# Shaping a helical minibinder against an Allacma fusca CRAL-TRIO protein

The surface covered by this binder was a largely helical, hydrophobic stretch of a CRAL-TRIO domain-containing protein from Allacma fusca, with polar and charged residues along its rim. The binder, an 86-residue miniprotein, lay against it with its first and third helices.

Target sequence: MINLTTWDAPSELKALFPYYLAGFDYDQRPVWVLEAGKLDFRRVVEPGEESLATAKRYLFQAIFNIIRSFLEADSGDKEVRKALIILDMEGFNLKQVNSAPTFAVFTELFAKYWDLLLAIIDNIVVLNANYVTKIAYDILRPVLGQLLERVDLYGSNKNTWVPRLIKLMPVEIIPPWYGGREDFKPLRVFG

Starting binder sequence: MNIDDDDDDEDDLKKFAEFLEALIKYLKWFLNNKKFGDEDKRKDMNDLEKIFDMLEDENPDYREIVKRLQKLLARVFKRLKKSAKQ

All structures and binding outcomes here came from computer prediction, and none was measured experimentally. Each variant was built on the running best and compared with it.

## Helix 1 along the target face

The first variant, Lys15Gln in helix 1, was favored by the calculation and became the running best. Both lysine and glutamine rested against target Tyr131, so the contacts did not explain the gain. Glutamine keeps a polar tip while shedding the positive charge, which may suit this partly hydrophobic edge.

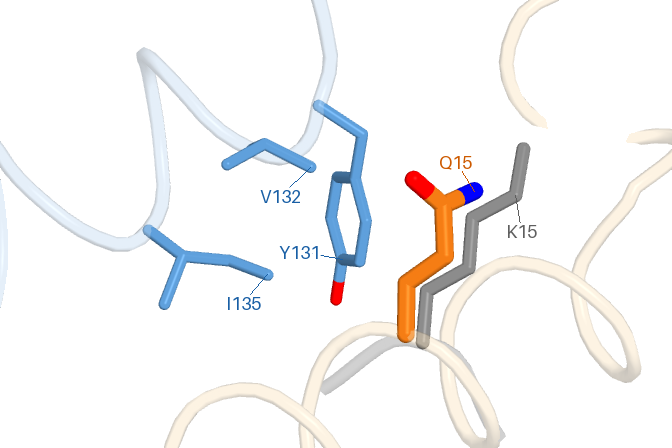
Lys15Gln near target Tyr131, Val132 and Ile135, with the old side chain in gray, the new one in orange and target residues in blue. Dashes in these pictures mark polar contacts in a single prediction; some don't hold up in repeat predictions, and the text doesn't count them.

Phe16Tyr and Leu23Pro, both in helix 1, were together predicted to be strongly deleterious. Phe16 had lain against target Ile135 and Leu23 had grazed target Ile139, but the variant could not be placed reliably on the target. Proline lacks the backbone NH that a helix needs, making it the likelier culprit, although the tyrosine was never tested alone.

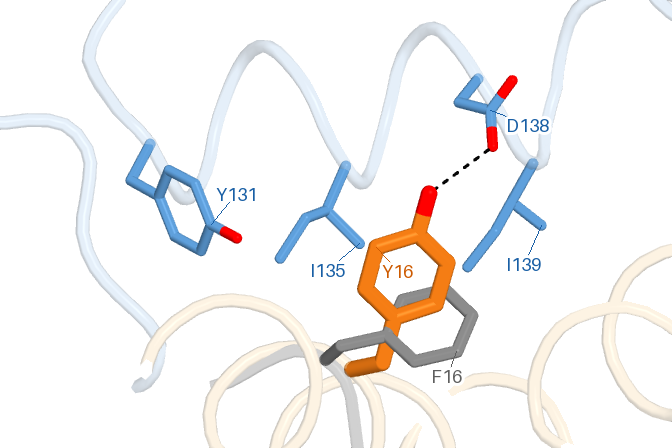
Phe16Tyr with target Tyr131, Ile135, Asp138 and Ile139.

With Tyr26Ile and Trp29Tyr, farther along helix 1, the modelled interface improved, and both were carried forward. Tyr26 had contacted target Ala100, Phe103 and Ala104 and hydrogen-bonded to Thr107. Isoleucine gave up that bond and sat against Asn98, Ser99, Ala100 and Phe103. At position 29, tyrosine kept only Ala100 of the tryptophan's target partners, losing Pro101 and Ala104.

Elsewhere, binder Phe19, Leu23 and Leu27 gained contacts with target Val132, Ile139 and Phe103, respectively, while binder Gln70 lost a hydrogen bond to the Ile139 backbone. Smaller side chains may have let the helix settle more snugly, but neither mutation could be credited separately.

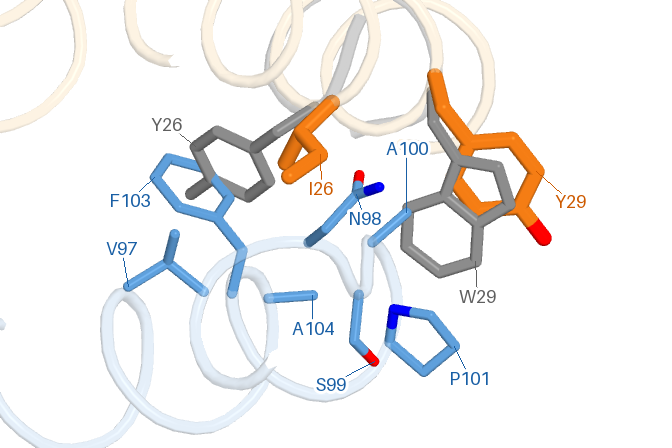
Tyr26Ile and Trp29Tyr with target Asn98, Ser99, Ala100, Pro101, Phe103 and Ala104.

## The hydrophobic patch and its margins

Arg63Tyr and Leu80Met in helix 3 were predicted to be neutral and were not kept. Position 63 had no lasting target contact with either residue. Leu80 had only brushed target Thr107 and Ala111, whereas the flexible methionine lay against Thr107 and Glu108, with no net benefit to the pair.

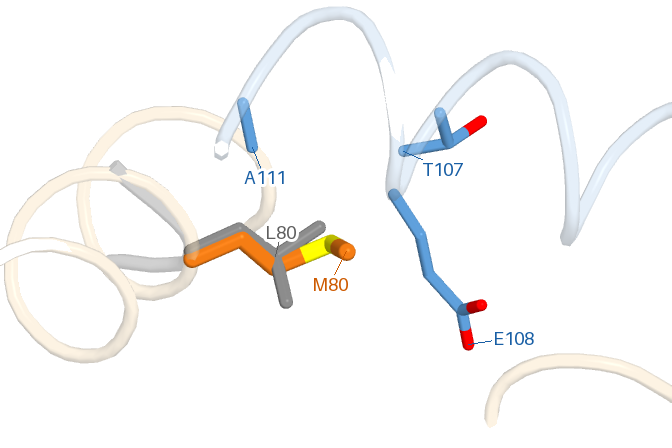
Leu80Met beside target Thr107, Glu108 and Ala111.

The variant combining Ile3Leu in the N-terminal loop with Phe19Leu in helix 1 underperformed in silico. Neither residue at position 3 held a steady contact. Phe19 had spanned target Leu94, Val97, Val132, Ile135, Ala136 and Ile139, while leucine reached only Leu94, Val132 and Ile135. The smaller side chain probably underfilled this broad nonpolar patch.

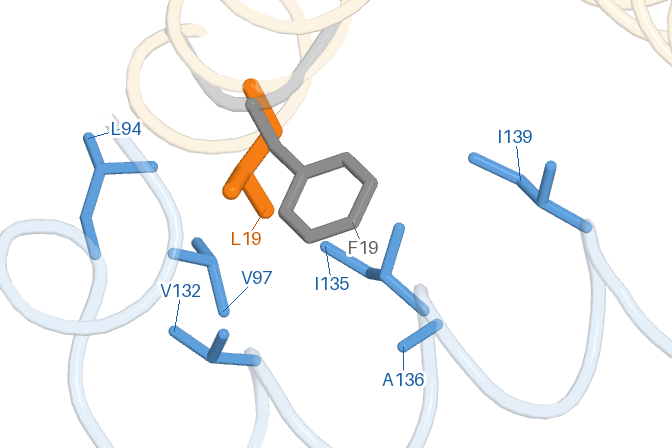
Phe19Leu among target Leu94, Val97, Val132, Ile135, Ala136 and Ile139.

Glu39Lys in helix 2 and Ala74Lys in helix 3 left the prediction about level and were set aside. Position 39 stayed clear of the target. Ala74 had sat against target Val143, and the lysine merely skimmed Pro142 and Val143, perhaps turning its charge toward solvent.

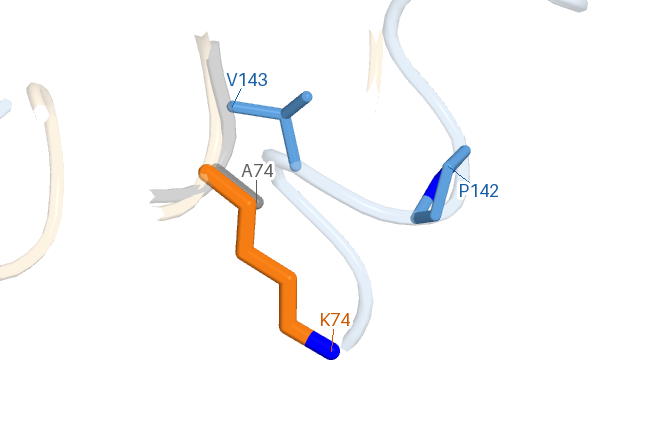
Ala74Lys next to target Pro142 and Val143.

Asp12Arg, early in helix 1, was predicted to be neutral, so aspartate stayed. Either residue contacted target Tyr131, suggesting that the sign of the charge mattered little. Binder Gln15 and Glu18 gained target Leu94, and Tyr29 gained Pro101. Meanwhile, binder Ile26 lost Asn98 and Ser99, and Leu27 lost Phe103.

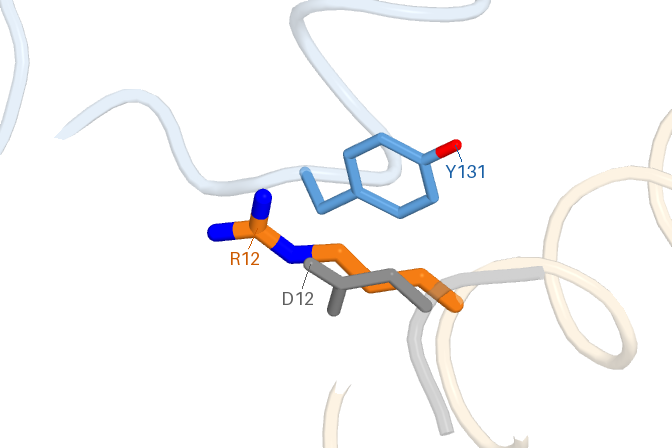
Asp12Arg beside target Tyr131.

The calculation was similarly indifferent to Ile3Val in the loop with Glu18Ala in helix 1, and neither was retained. Position 3 again made no persistent contact. Glutamate and alanine both just grazed target Leu94, so the carboxylate seemed to contribute little.

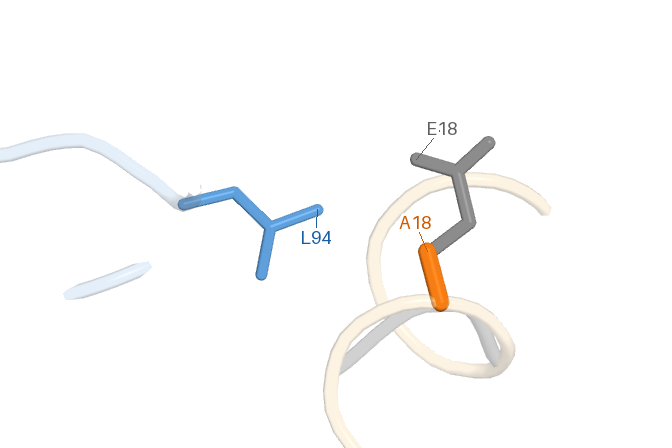
Glu18Ala near target Leu94.

Leu20Met in helix 1 was disfavored by the calculation. Methionine made fuller contact with target Ile139 than leucine had, and binder Leu69 also reached Ile139. However, binder Leu73 and Ala74 lost target Val143. A local gain apparently came at the expense of how helix 3 was seated.

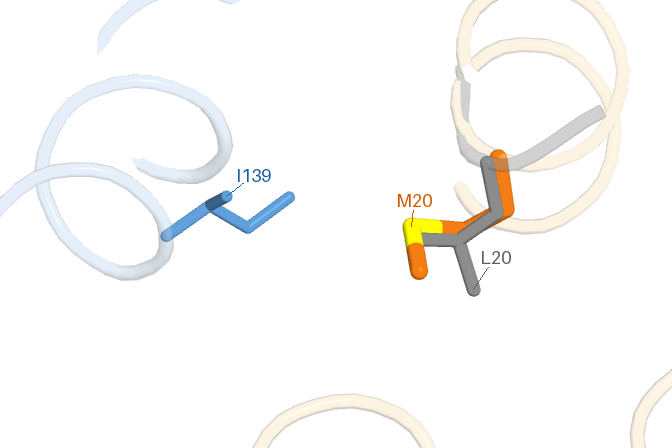
Leu20Met beside target Ile139.

Asp7Pro in the N-terminal loop and Ala22Ile in helix 1 outperformed the running best in silico, and both were adopted. Position 7 had no stable target contact before or after. Ala22 had scarcely reached target Asn98, but isoleucine nestled against Leu94, Val97 and Asn98, and binder Glu18 also gained Leu94. Extending the hydrophobic contact beside binder Phe19 was a plausible cause, though an effect of proline on the loop could not be excluded.

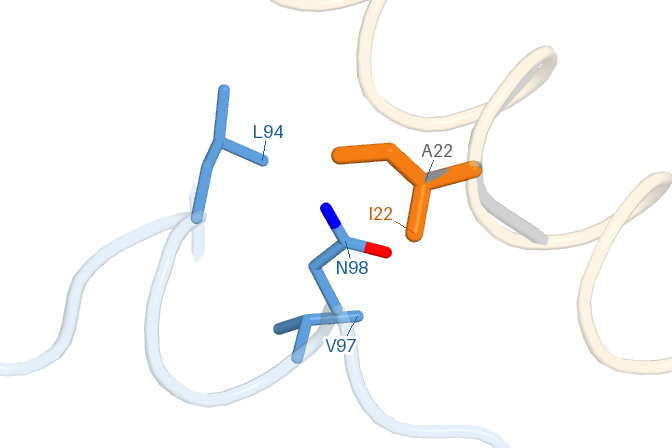
Ala22Ile with target Leu94, Val97 and Asn98.

Tried on this new background, Asp12Arg again came out neutral in the prediction and was dropped. Arginine retained the aspartate's contact with target Tyr131. A new hydrogen bond from binder Lys25 to target Asn98 brought no evident advantage.

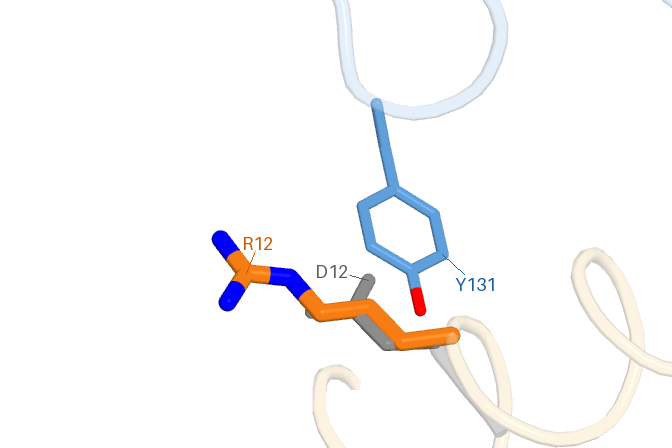
Asp12Arg alongside target Tyr131.

## Helix 3 and the surface it shares with helix 1

The modelled interface deteriorated with Leu80Met and Lys82Glu in helix 3. Methionine replaced the leucine's glancing contacts with fuller ones to target Glu108 and Ala111, while position 82 stayed off the target. Binder Tyr29 gained target Pro101 and Ala104, and Phe30 gained Thr107, but Leu27 and Phe30 both lost Phe103. Since Leu80Met had appeared in a neutral variant earlier, the charge reversal or the changed background may have been responsible.

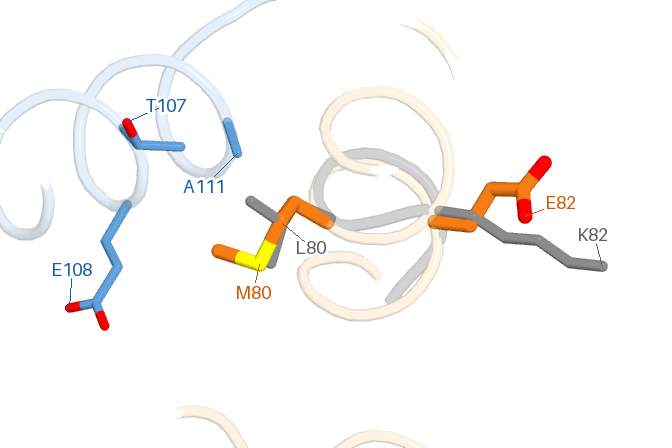
Leu80Met and Lys82Glu, with target Thr107, Glu108 and Ala111.

Phe77Lys, alone in helix 3, was heavily disfavored by the calculation. The phenylalanine had nested among target Phe110, Ala111, Trp114, Val143 and Leu144, and with lysine no dependable binding arrangement emerged. Losing the ring and putting a charge into such a greasy pocket would both be expected to weaken binding.

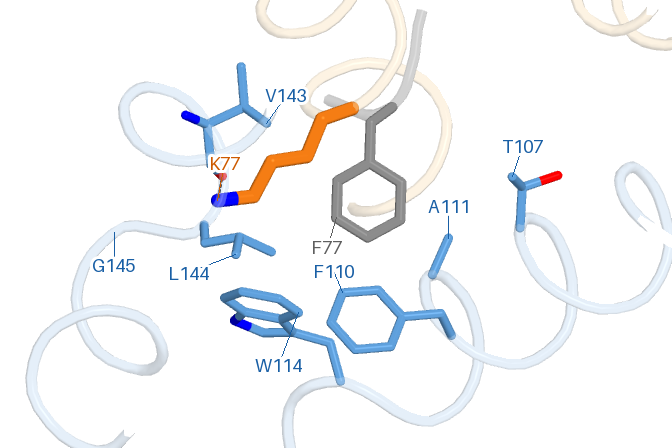
Phe77Lys with target Phe110, Ala111, Trp114, Val143 and Leu144.

Phe19Leu in helix 1, now paired with Lys67Glu in helix 3, was predicted to be deleterious. Leucine kept target Leu94, Ile135 and Ala136 but lost Val97, Val132 and Ile139. Position 67 made no steady contact either way. Binder Leu27 and Phe30 again left target Phe103, as Tyr29 gained Pro101 and Ala104, and Phe30 gained Thr107. Phe19Leu was never isolated, but both variants containing it fell behind, which pointed to a preference for the larger ring.

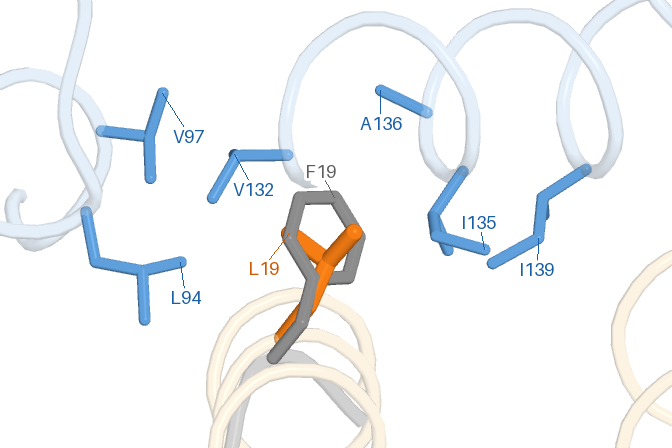
Phe19Leu against target Leu94, Val97, Val132, Ile135, Ala136 and Ile139.

Met1Phe at the N-terminus with Gln70Ile in helix 3 underperformed by a wide margin in silico. Met1 had lightly touched target Asp138 and Arg141, whereas phenylalanine lay on Ile135. Gln70 had hydrogen-bonded to the target Asp138 backbone and contacted Ile139 and Pro142. Isoleucine, unable to make that bond, sat against Ile135, Asp138 and Ile139.

The binder also shifted. Its Asp12, Phe16 and Phe19 lost target Tyr131, Ile135 and Ala136, respectively, although Lys25, Phe30 and Leu73 found new partners. The lost hydrogen bond may have held the binder in register, or the new phenylalanine may have displaced Phe16.

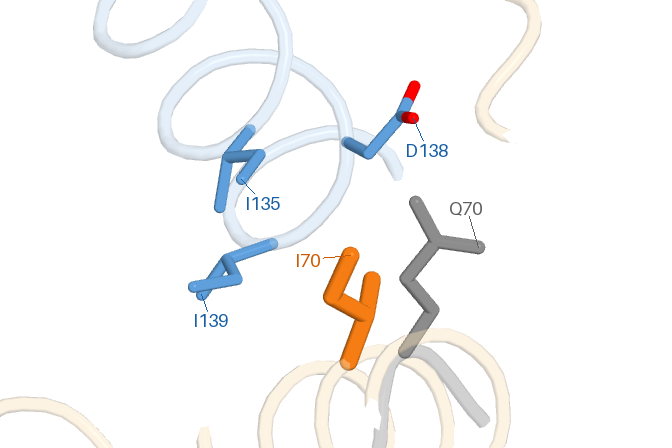
Gln70Ile with target Ile135, Asp138 and Ile139, the old binder overlaid on the new pose.

## What the target wants from a binder

The best design overall carried Asp7Pro, Lys15Gln, Ala22Ile, Tyr26Ile and Trp29Tyr. It far outperformed the starting binder in silico, and its interface was predicted with confidence.

Final binder sequence: MNIDDDPDDEDDLKQFAEFLEILIKILKYFLNNKKFGDEDKRKDMNDLEKIFDMLEDENPDYREIVKRLQKLLARVFKRLKKSAKQ

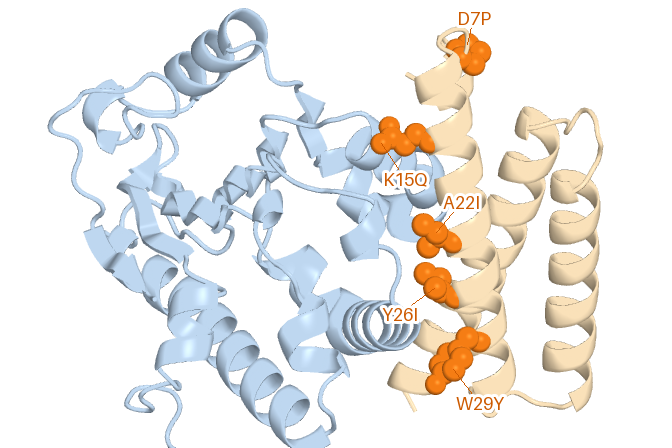
The final complex, with the target in pale blue, the binder in pale orange and side chains that differ from the start as orange spheres.

The predictions favored two aromatic anchors on the binder: Phe19 on the patch around target Leu94, Val132 and Ile135, and Phe77 in the pocket by target Phe110 and Trp114. Along helix 1, they favored neutral, polar Gln15 and, as parts of paired changes, branched hydrophobic Ile22 and Ile26 with Tyr29 in place of tryptophan.

Binder Phe16, Leu23, Leu27, Phe30 and Leu73 extended the modelled hydrophobic contact. Polar support came from binder Gln70 bonding to the target Asp138 backbone, and from untested salt bridges linking binder Lys34 to target Glu108 and binder Lys85 to target Asp115. Binder positions 12, 18 and 74 appeared tolerant of the substitutions tried.

The calculations argued against a charge at binder position 77 and methionine at 20. With less certainty, because these came in pairs, they also argued against a smaller side chain at 19, proline within helix 1, and losing the hydrogen-bond donor at 70.